# Substitutions in a minibinder against the Mini-circle protein

An arginine in a loop of the Mini-circle protein was the most distinctive residue of the target site, offering a positive charge, a long side chain to pack against and a backbone open to hydrogen bonding. The binder was a helical miniprotein of 83 residues. Binding was never measured; all structures and outcomes here were computed.

Target sequence: MGSFDVGLDDERAQLDAFVEEYRSALEATLHQLTEEQARRRLVPSATTLLGLLKHVTWMQRVWFEECVGGTPRRELGLATTPDESFRLSDDDTVASVTAAHRAACATARTTVAELPLDAVVTGHRAGPRTLRWVYLQVLRELAHHCGHADILREQVTGAG

Starting binder: SRPLTEDERALQRLMLQGVLNDSMTNEDFTDAFVEIFGGDQANEEDREEIREIVQAFYDEDLDREQSLERLMRIVERFKRRRQ

Modelled complex:
Amino acid sequence: MGSFDVGLDDERAQLDAFVEEYRSALEATLHQLTEEQARRRLVPSATTLLGLLKHVTWMQRVWFEECVGGTPRRELGLATTPDESFRLSDDDTVASVTAAHRAACATARTTVAELPLDAVVTGHRAGPRTLRWVYLQVLRELAHHCGHADILREQVTGAG
Amino acid sequence: SRPLTEDERALQRLMLQGVLNDSMTNEDFTDAFVEIFGGDQANEEDREEIREIVQAFYDEDLDREQSLERLMRIVERFKRRRQ
Repeated sequence: MGSFDVGLDDERAQLDAFVEEYRSALEATLHQLTEEQARRRLVPSATTLLGLLKHVTWMQRVWFEECVGGTPRRELGLATTPDESFRLSDDDTVASVTAAHRAACATARTTVAELPLDAVVTGHRAGPRTLRWVYLQVLRELAHHCGHADILREQVTGAG
Repeated sequence: SRPLTEDERALQRLMLQGVLNDSMTNEDFTDAFVEIFGGDQANEEDREEIREIVQAFYDEDLDREQSLERLMRIVERFKRRRQ
């Protein structure tokens, strides 16, 4: 169900549709790229197309598994900082990072499935939040990084 | 119990928006901190100290209050250098 097709009277379905759309959009920015293109550094920071997908995977695990689910990021084996979440290892590929993203999305859907949007969640060090707030935070991060990825893809595919 | 100073409010806001919500890298936070509080008074040793405090917060070696206290000491250092 796309964000333009969702019903008017279901806030949760609306939020889910927007989030799912951006999850798919970010993955699509890596479509048909070589491993070199996905890792190409085009800016002074460590940001790459593959790094962006790795980072938003981490971001979603922080907000859904740690904040909503209550499992500390160290127990989940997650990077402790945003800086670390962008870093690629030699083992990271477009396929492996995409698979990890899809797995994180599946876990997020399960984690929130039985919770109302007004549920108060407390696993993040920033203090209590509602699930609604978590959706908005995740949506903001996904949209923000989709914008970055679109520009980087244009440069990668245009620069040759 | 006293009202927060403007600098204390600004630091708490920066900390919440950048570090507590996982949205800034350590370098982004350090640059923002220096831009807001440092002017031309910040040197590389100051930047390294800021990075260390933020890293210690992420590593859970410092809590929020400890981190804010240490960062405020740097703000006060910048203010003294301007006098």

In the starting model, this arginine, R125, met binder residues V19 in helix 1, D22 in the following loop, and F57 and Y58 in helix 3. Binder T25 and N26 lay against target D83. Each step altered the incumbent, the best binder so far, and was compared with it.

## Step 1: D to P at position 22 and F to Y at position 57

Binder D22 formed salt bridges with target R73 and R125, hydrogen-bonded to H124 and rested on W58, while binder F57 lay against R125. The pair of substitutions was predicted to be affinity-reducing. The variant could not be placed reliably. Lost charge was a plausible cause, but neither substitution was isolated.

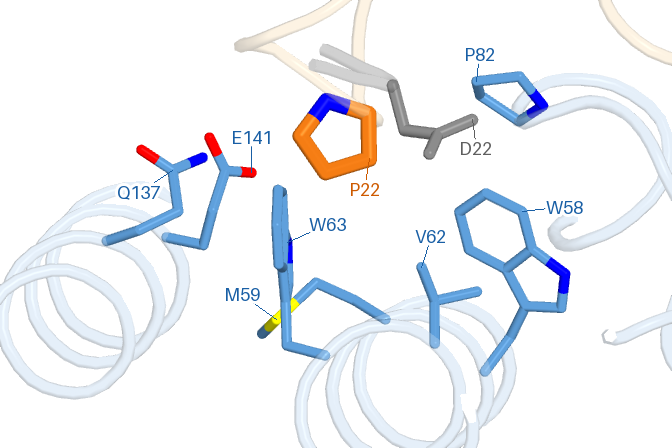
D to P at position 22, with the old side chain gray, the new one orange, and target residues including W58, V62 and W63 blue. Each close-up shows one of several predicted models, with close polar atoms joined by dashes; some don't hold up in repeat predictions, and the text doesn't count them.

## Step 2: D to N at position 22 and T to I at position 25

In the binder's loop, D22 paired with the target arginines and T25 leaned on target D83. Once both were replaced, the binder was expected to grip more loosely than the incumbent. Its position became uncertain. Asparagine keeps aspartate's shape without its charge, although the isoleucine may also have mattered.

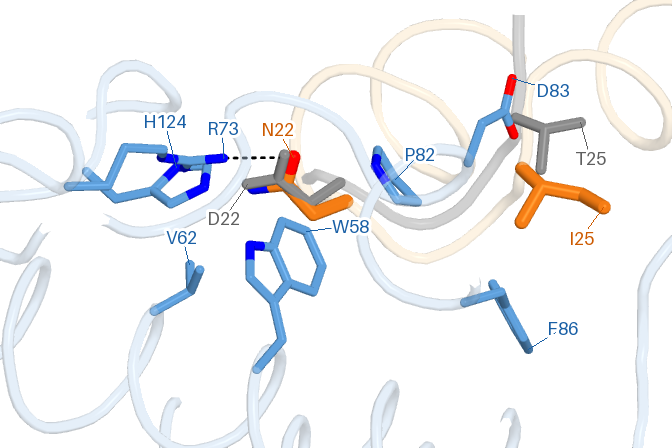
D to N at position 22 and T to I at position 25, with target W58, R73, D83 and F86.

## Step 3: Q to F at position 55

Binder Q55, in helix 3, grazed target T81 and E84. With phenylalanine, predicted affinity stayed about where it was, and the incumbent was kept. The ring found no lasting partner, suggesting a peripheral position.

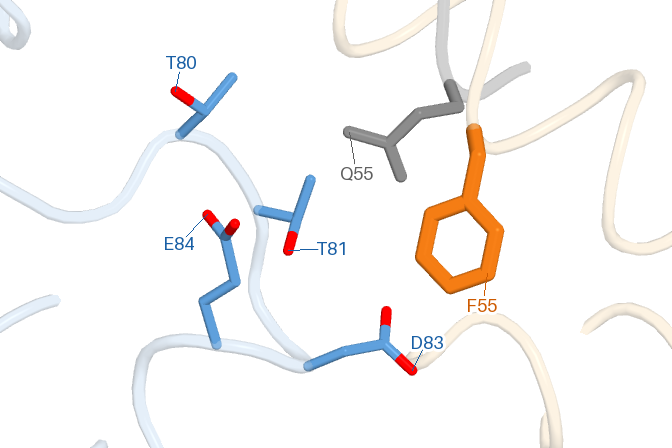
Q to F at position 55, with target T80, T81, D83 and E84.

## Step 4: D to W at position 59

Binder D59, also in helix 3, only brushed target R74 and T80. The prediction classed tryptophan as affinity-reducing. No dependable complex emerged, perhaps because the ring was too bulky or an acid near R74 had been useful.

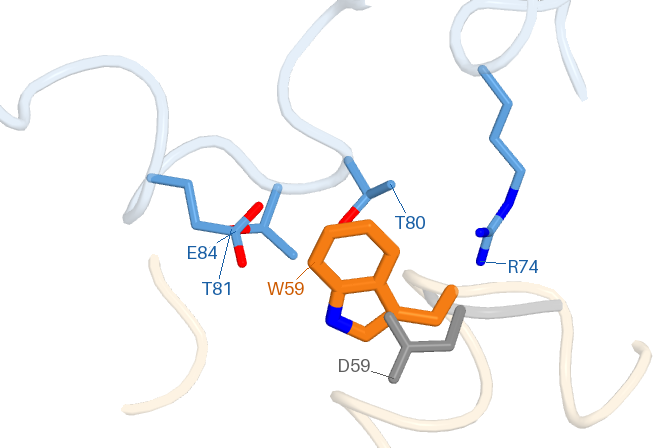
D to W at position 59, overlaid on the incumbent's pose, with target R74, T80, T81 and E84.

## Step 5: N to Y at position 26

Binder N26, in helix 2, made a backbone hydrogen bond with target D83. Once tyrosine was in place, the modelled grip was looser than the incumbent's. The binding geometry was unresolved; a large ring may have hindered the close approach that the bond required.

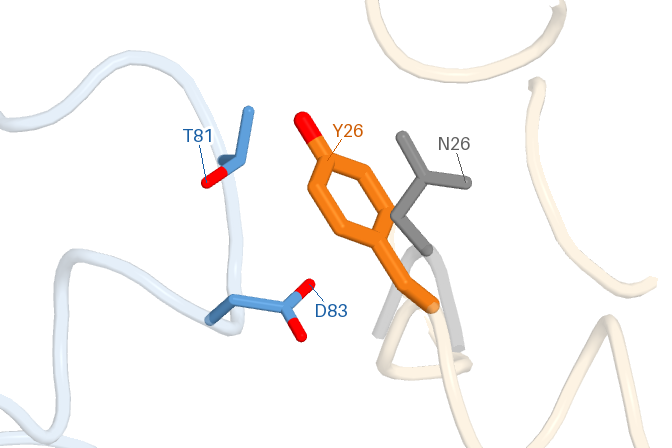
N to Y at position 26, with target T81 and D83.

## Step 6: D to A at position 22

Binder D22 engaged target W58, R73, H124 and R125. With alanine as the sole substitution, predicted affinity fell. No trustworthy placement was found, probably because a methyl group can supply neither salt bridges nor hydrogen bonds.

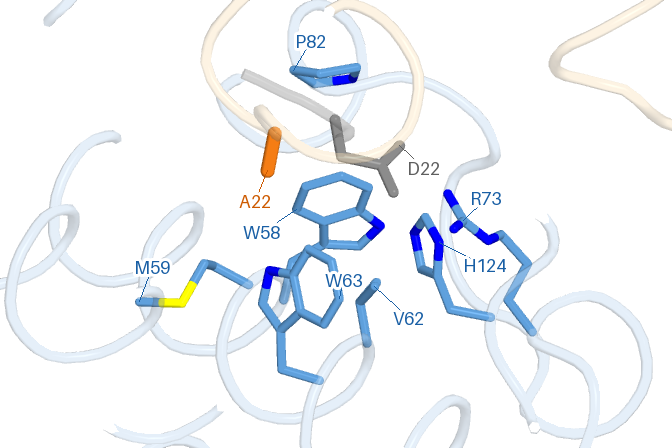
D to A at position 22, with target W58, R73 and H124.

## Step 7: L to I at position 20

Binder L20, in helix 1, made only glancing contact with target H124, R125 and A126. The substitution was predicted to be strongly affinity-enhancing, and the variant became the incumbent. I20 packed against R125 and A126 and formed a backbone hydrogen bond with R125. Since leucine and isoleucine are isomers, shape was the likely cause: branching nearer the backbone may have seated the helix more snugly against the target loop.

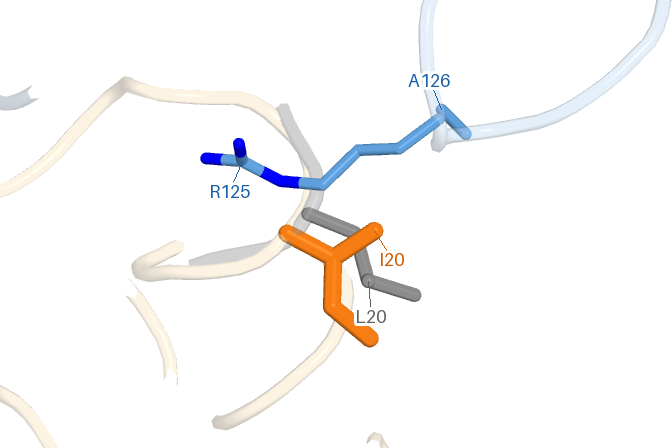
L to I at position 20, with target R125 and A126.

## Step 8: D to S at position 22

In the new incumbent, D22 still bridged target R73 and R125. Once it became serine, the binder was expected to hold far more loosely. The model settled on no clear arrangement. A hydroxyl can hydrogen-bond, but presumably could not replace a charge.

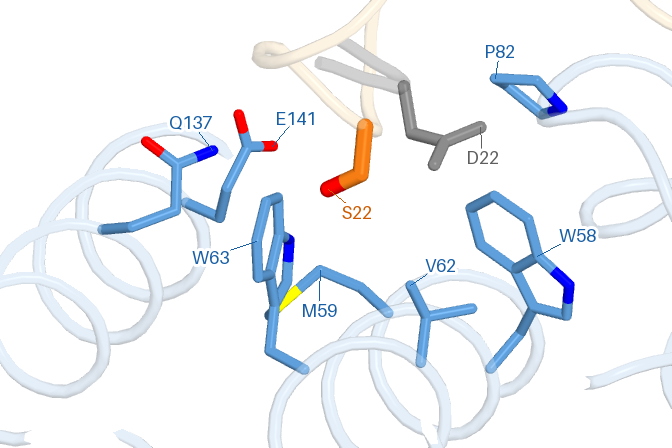
D to S at position 22, overlaid on the incumbent's pose, with target W58, V62 and W63.

## Step 9: F to M at position 57

Binder F57 reached from helix 3 to target R125. With methionine, computed affinity fell. M57 kept no stable contact with the target, suggesting that a flat ring supported the arginine better than a flexible chain could.

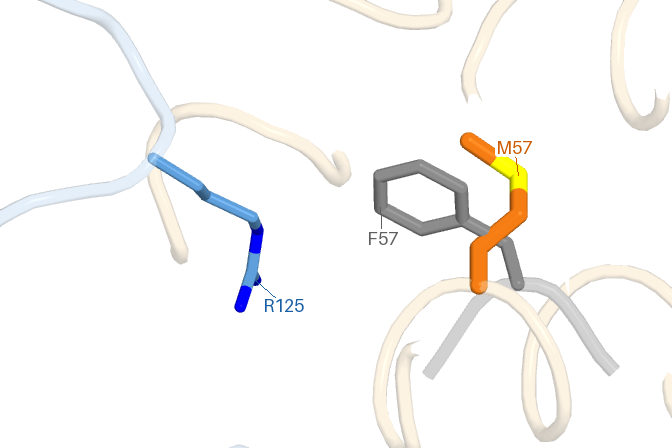
F to M at position 57, with target R125.

## Step 10: D to Q at position 22

Binder D22 hydrogen-bonded to target H124 alongside its salt bridges. Glutamine was predicted to be strongly affinity-reducing. The variant had no reliable pose, and a longer, neutral amide was probably a poor partner for the arginines.

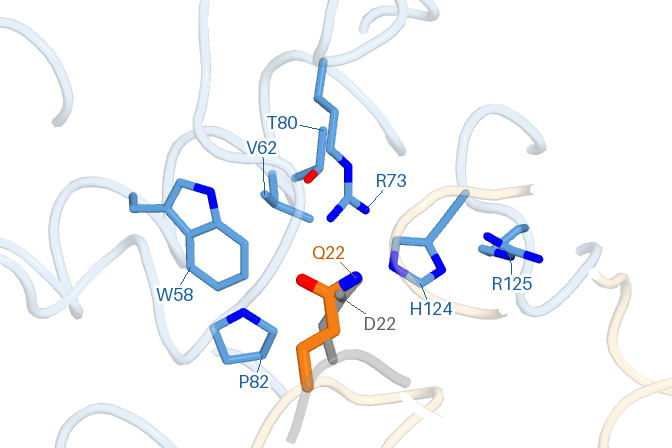
D to Q at position 22, with target W58, R73, H124 and R125.

## Step 11: E to H at position 27

Binder E27, in helix 2, skimmed target D83. Once histidine was introduced, the predicted grip was about as tight as before, so the incumbent stayed. H27 touched D83 just as lightly, perhaps too lightly for charge to matter.

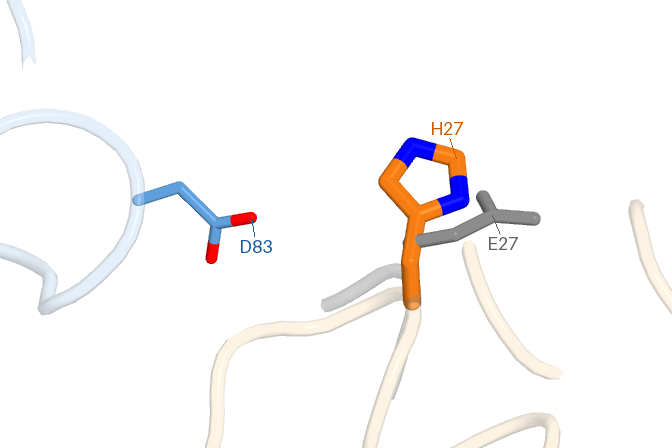
E to H at position 27, with target D83.

## Step 12: T to N at position 25

In the incumbent, loop residue T25 nestled against target D83 and F86. With asparagine, predicted affinity fell sharply. The binder could not be positioned with confidence. Threonine's compact, methyl-bearing branch may have suited the F86 ring better than a polar amide.

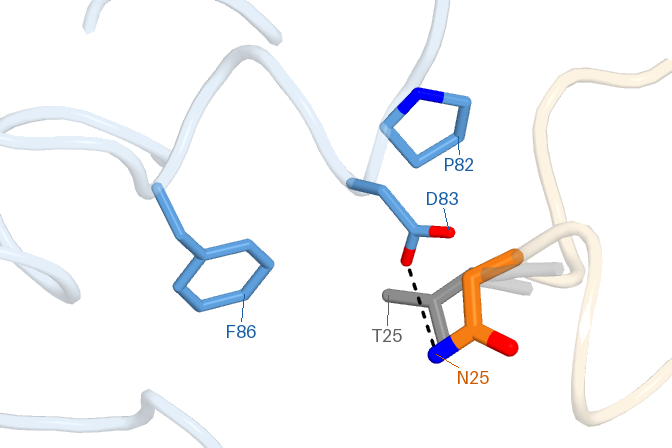
T to N at position 25, with target P82, D83 and F86.

## Step 13: N to Q at position 21

Binder N21, in helix 1, lay just within reach of target W63, H124, A126, R129 and Q137. The model marked glutamine as affinity-reducing. Q21 did pack against target W133, but its extra length may have crowded the site. A new contact need not improve a design.

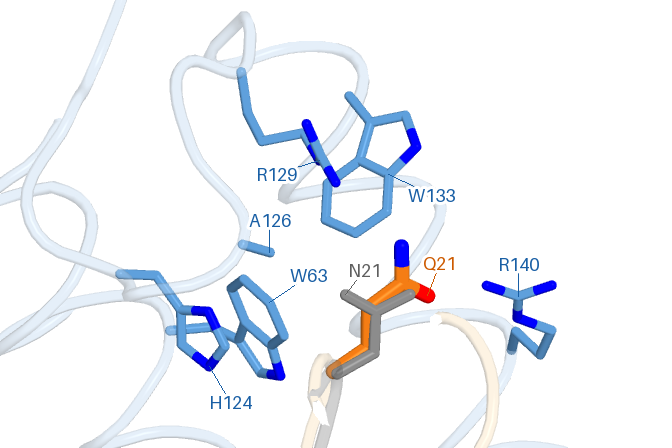
N to Q at position 21, with target W63, H124, R129 and W133.

## Step 14: D to I at position 22

Binder D22 rested on target W58 while pairing with R73 and R125. Once isoleucine replaced it, the computed grip was far looser. No convincing bound arrangement remained, implying that a hydrophobic group beside the tryptophan could not make up for the lost polar interactions.

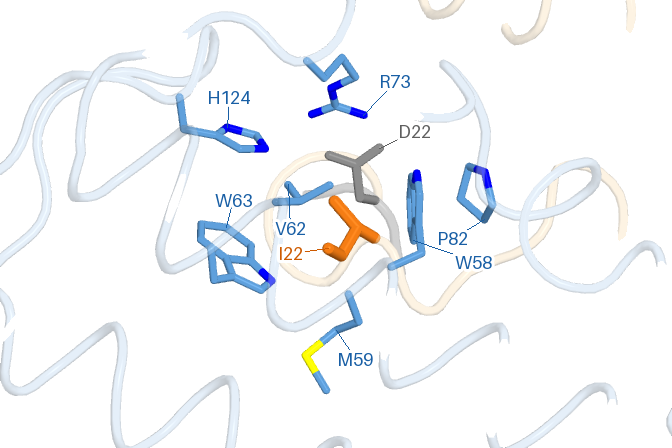
D to I at position 22, with target W58, W63, R73 and H124.

## Step 15: Q to R at position 17 and D to E at position 28

Neither binder Q17, in helix 1, nor D28, in helix 2, touched the target consistently. With both substitutions, predicted affinity rose, and both were carried forward. The new residues also lacked steady partners, so the contacts did not explain the gain, and neither could be credited alone.

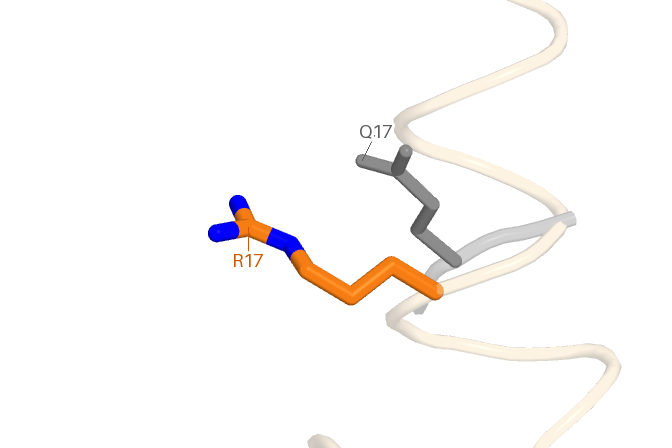
Q to R at position 17, with no target residue near enough to be drawn.

## Step 16: L to A at position 16 and D to H at position 22

Binder L16, in helix 1, had no persistent target contact, whereas D22 met target W58, R73, H124 and R125. Together the substitutions were predicted to be strongly affinity-reducing. The complex was poorly defined. Loss of the acid could have accounted for this, although an effect of alanine on the binder's fold was not excluded.

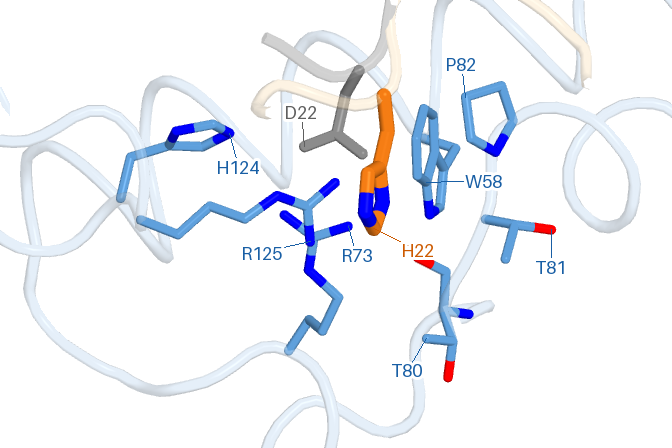
D to H at position 22, overlaid on the incumbent's pose, with target W58, R73, H124 and R125.

## Step 17: N to G at position 21

Binder N21 lightly touched target W63, H124, A126, R129, W133 and Q137. Once its side chain was removed, the binder was predicted to grip more tightly, and it became the incumbent. G21 only grazed W63, H124 and Q137. Elsewhere, binder R17 came to rest against target R140 despite their like charges, and binder Y58 lost its packing on target P82. Taken with the glutamine result, this suggested that less bulk at position 21 let the binder settle more favorably.

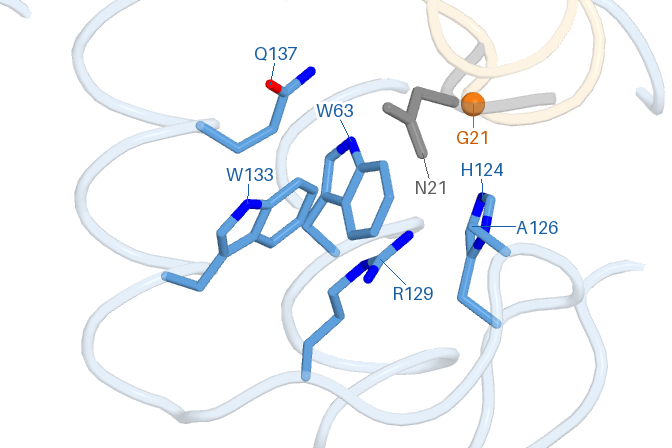
N to G at position 21, with target W63, H124, W133 and Q137.

## The resulting design

The best design carried L to I at position 20, Q to R at position 17, D to E at position 28 and N to G at position 21. Its predicted binding was far better than that of the starting binder, and its interface was modelled with confidence.

Final binder: SRPLTEDERALQRLMLRGVIGDSMTNEEFTDAFVEIFGGDQANEEDREEIREIVQAFYDEDLDREQSLERLMRIVERFKRRRQ

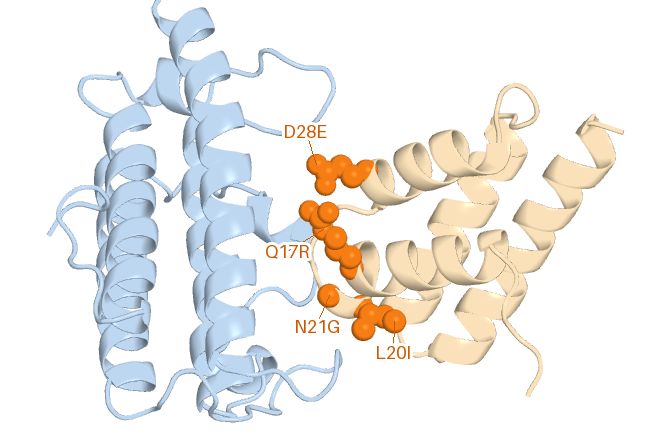
The final complex, with the target pale blue, the binder pale orange and side chains that differ from the start as orange spheres.

## What the target wanted from a binder

The predictions favored a binder that surrounded target R125, with backbone hydrogen bonds from V19 and I20, a salt bridge from D22, packing from F57 and a hydrogen bond from R64 to the arginine's backbone. Around this center, binder T25 and N26 met target D83, and binder S23, Y58 and E60 met target Q137, T81 and R74, respectively.

The preferred side chains were isoleucine at position 20, glycine at 21, aspartate at 22, threonine at 25 and phenylalanine at 57. R17 and E28 were supported only as a pair, while positions 27 and 55 tolerated the substitutions tried.

The predictions disfavored large rings at positions 26 and 59, a longer side chain at 21, an amide at 25 and methionine at 57. Most consistently, they favored keeping the negative charge at position 22: glutamate was not tried, but every variant lacking that aspartate fared worse.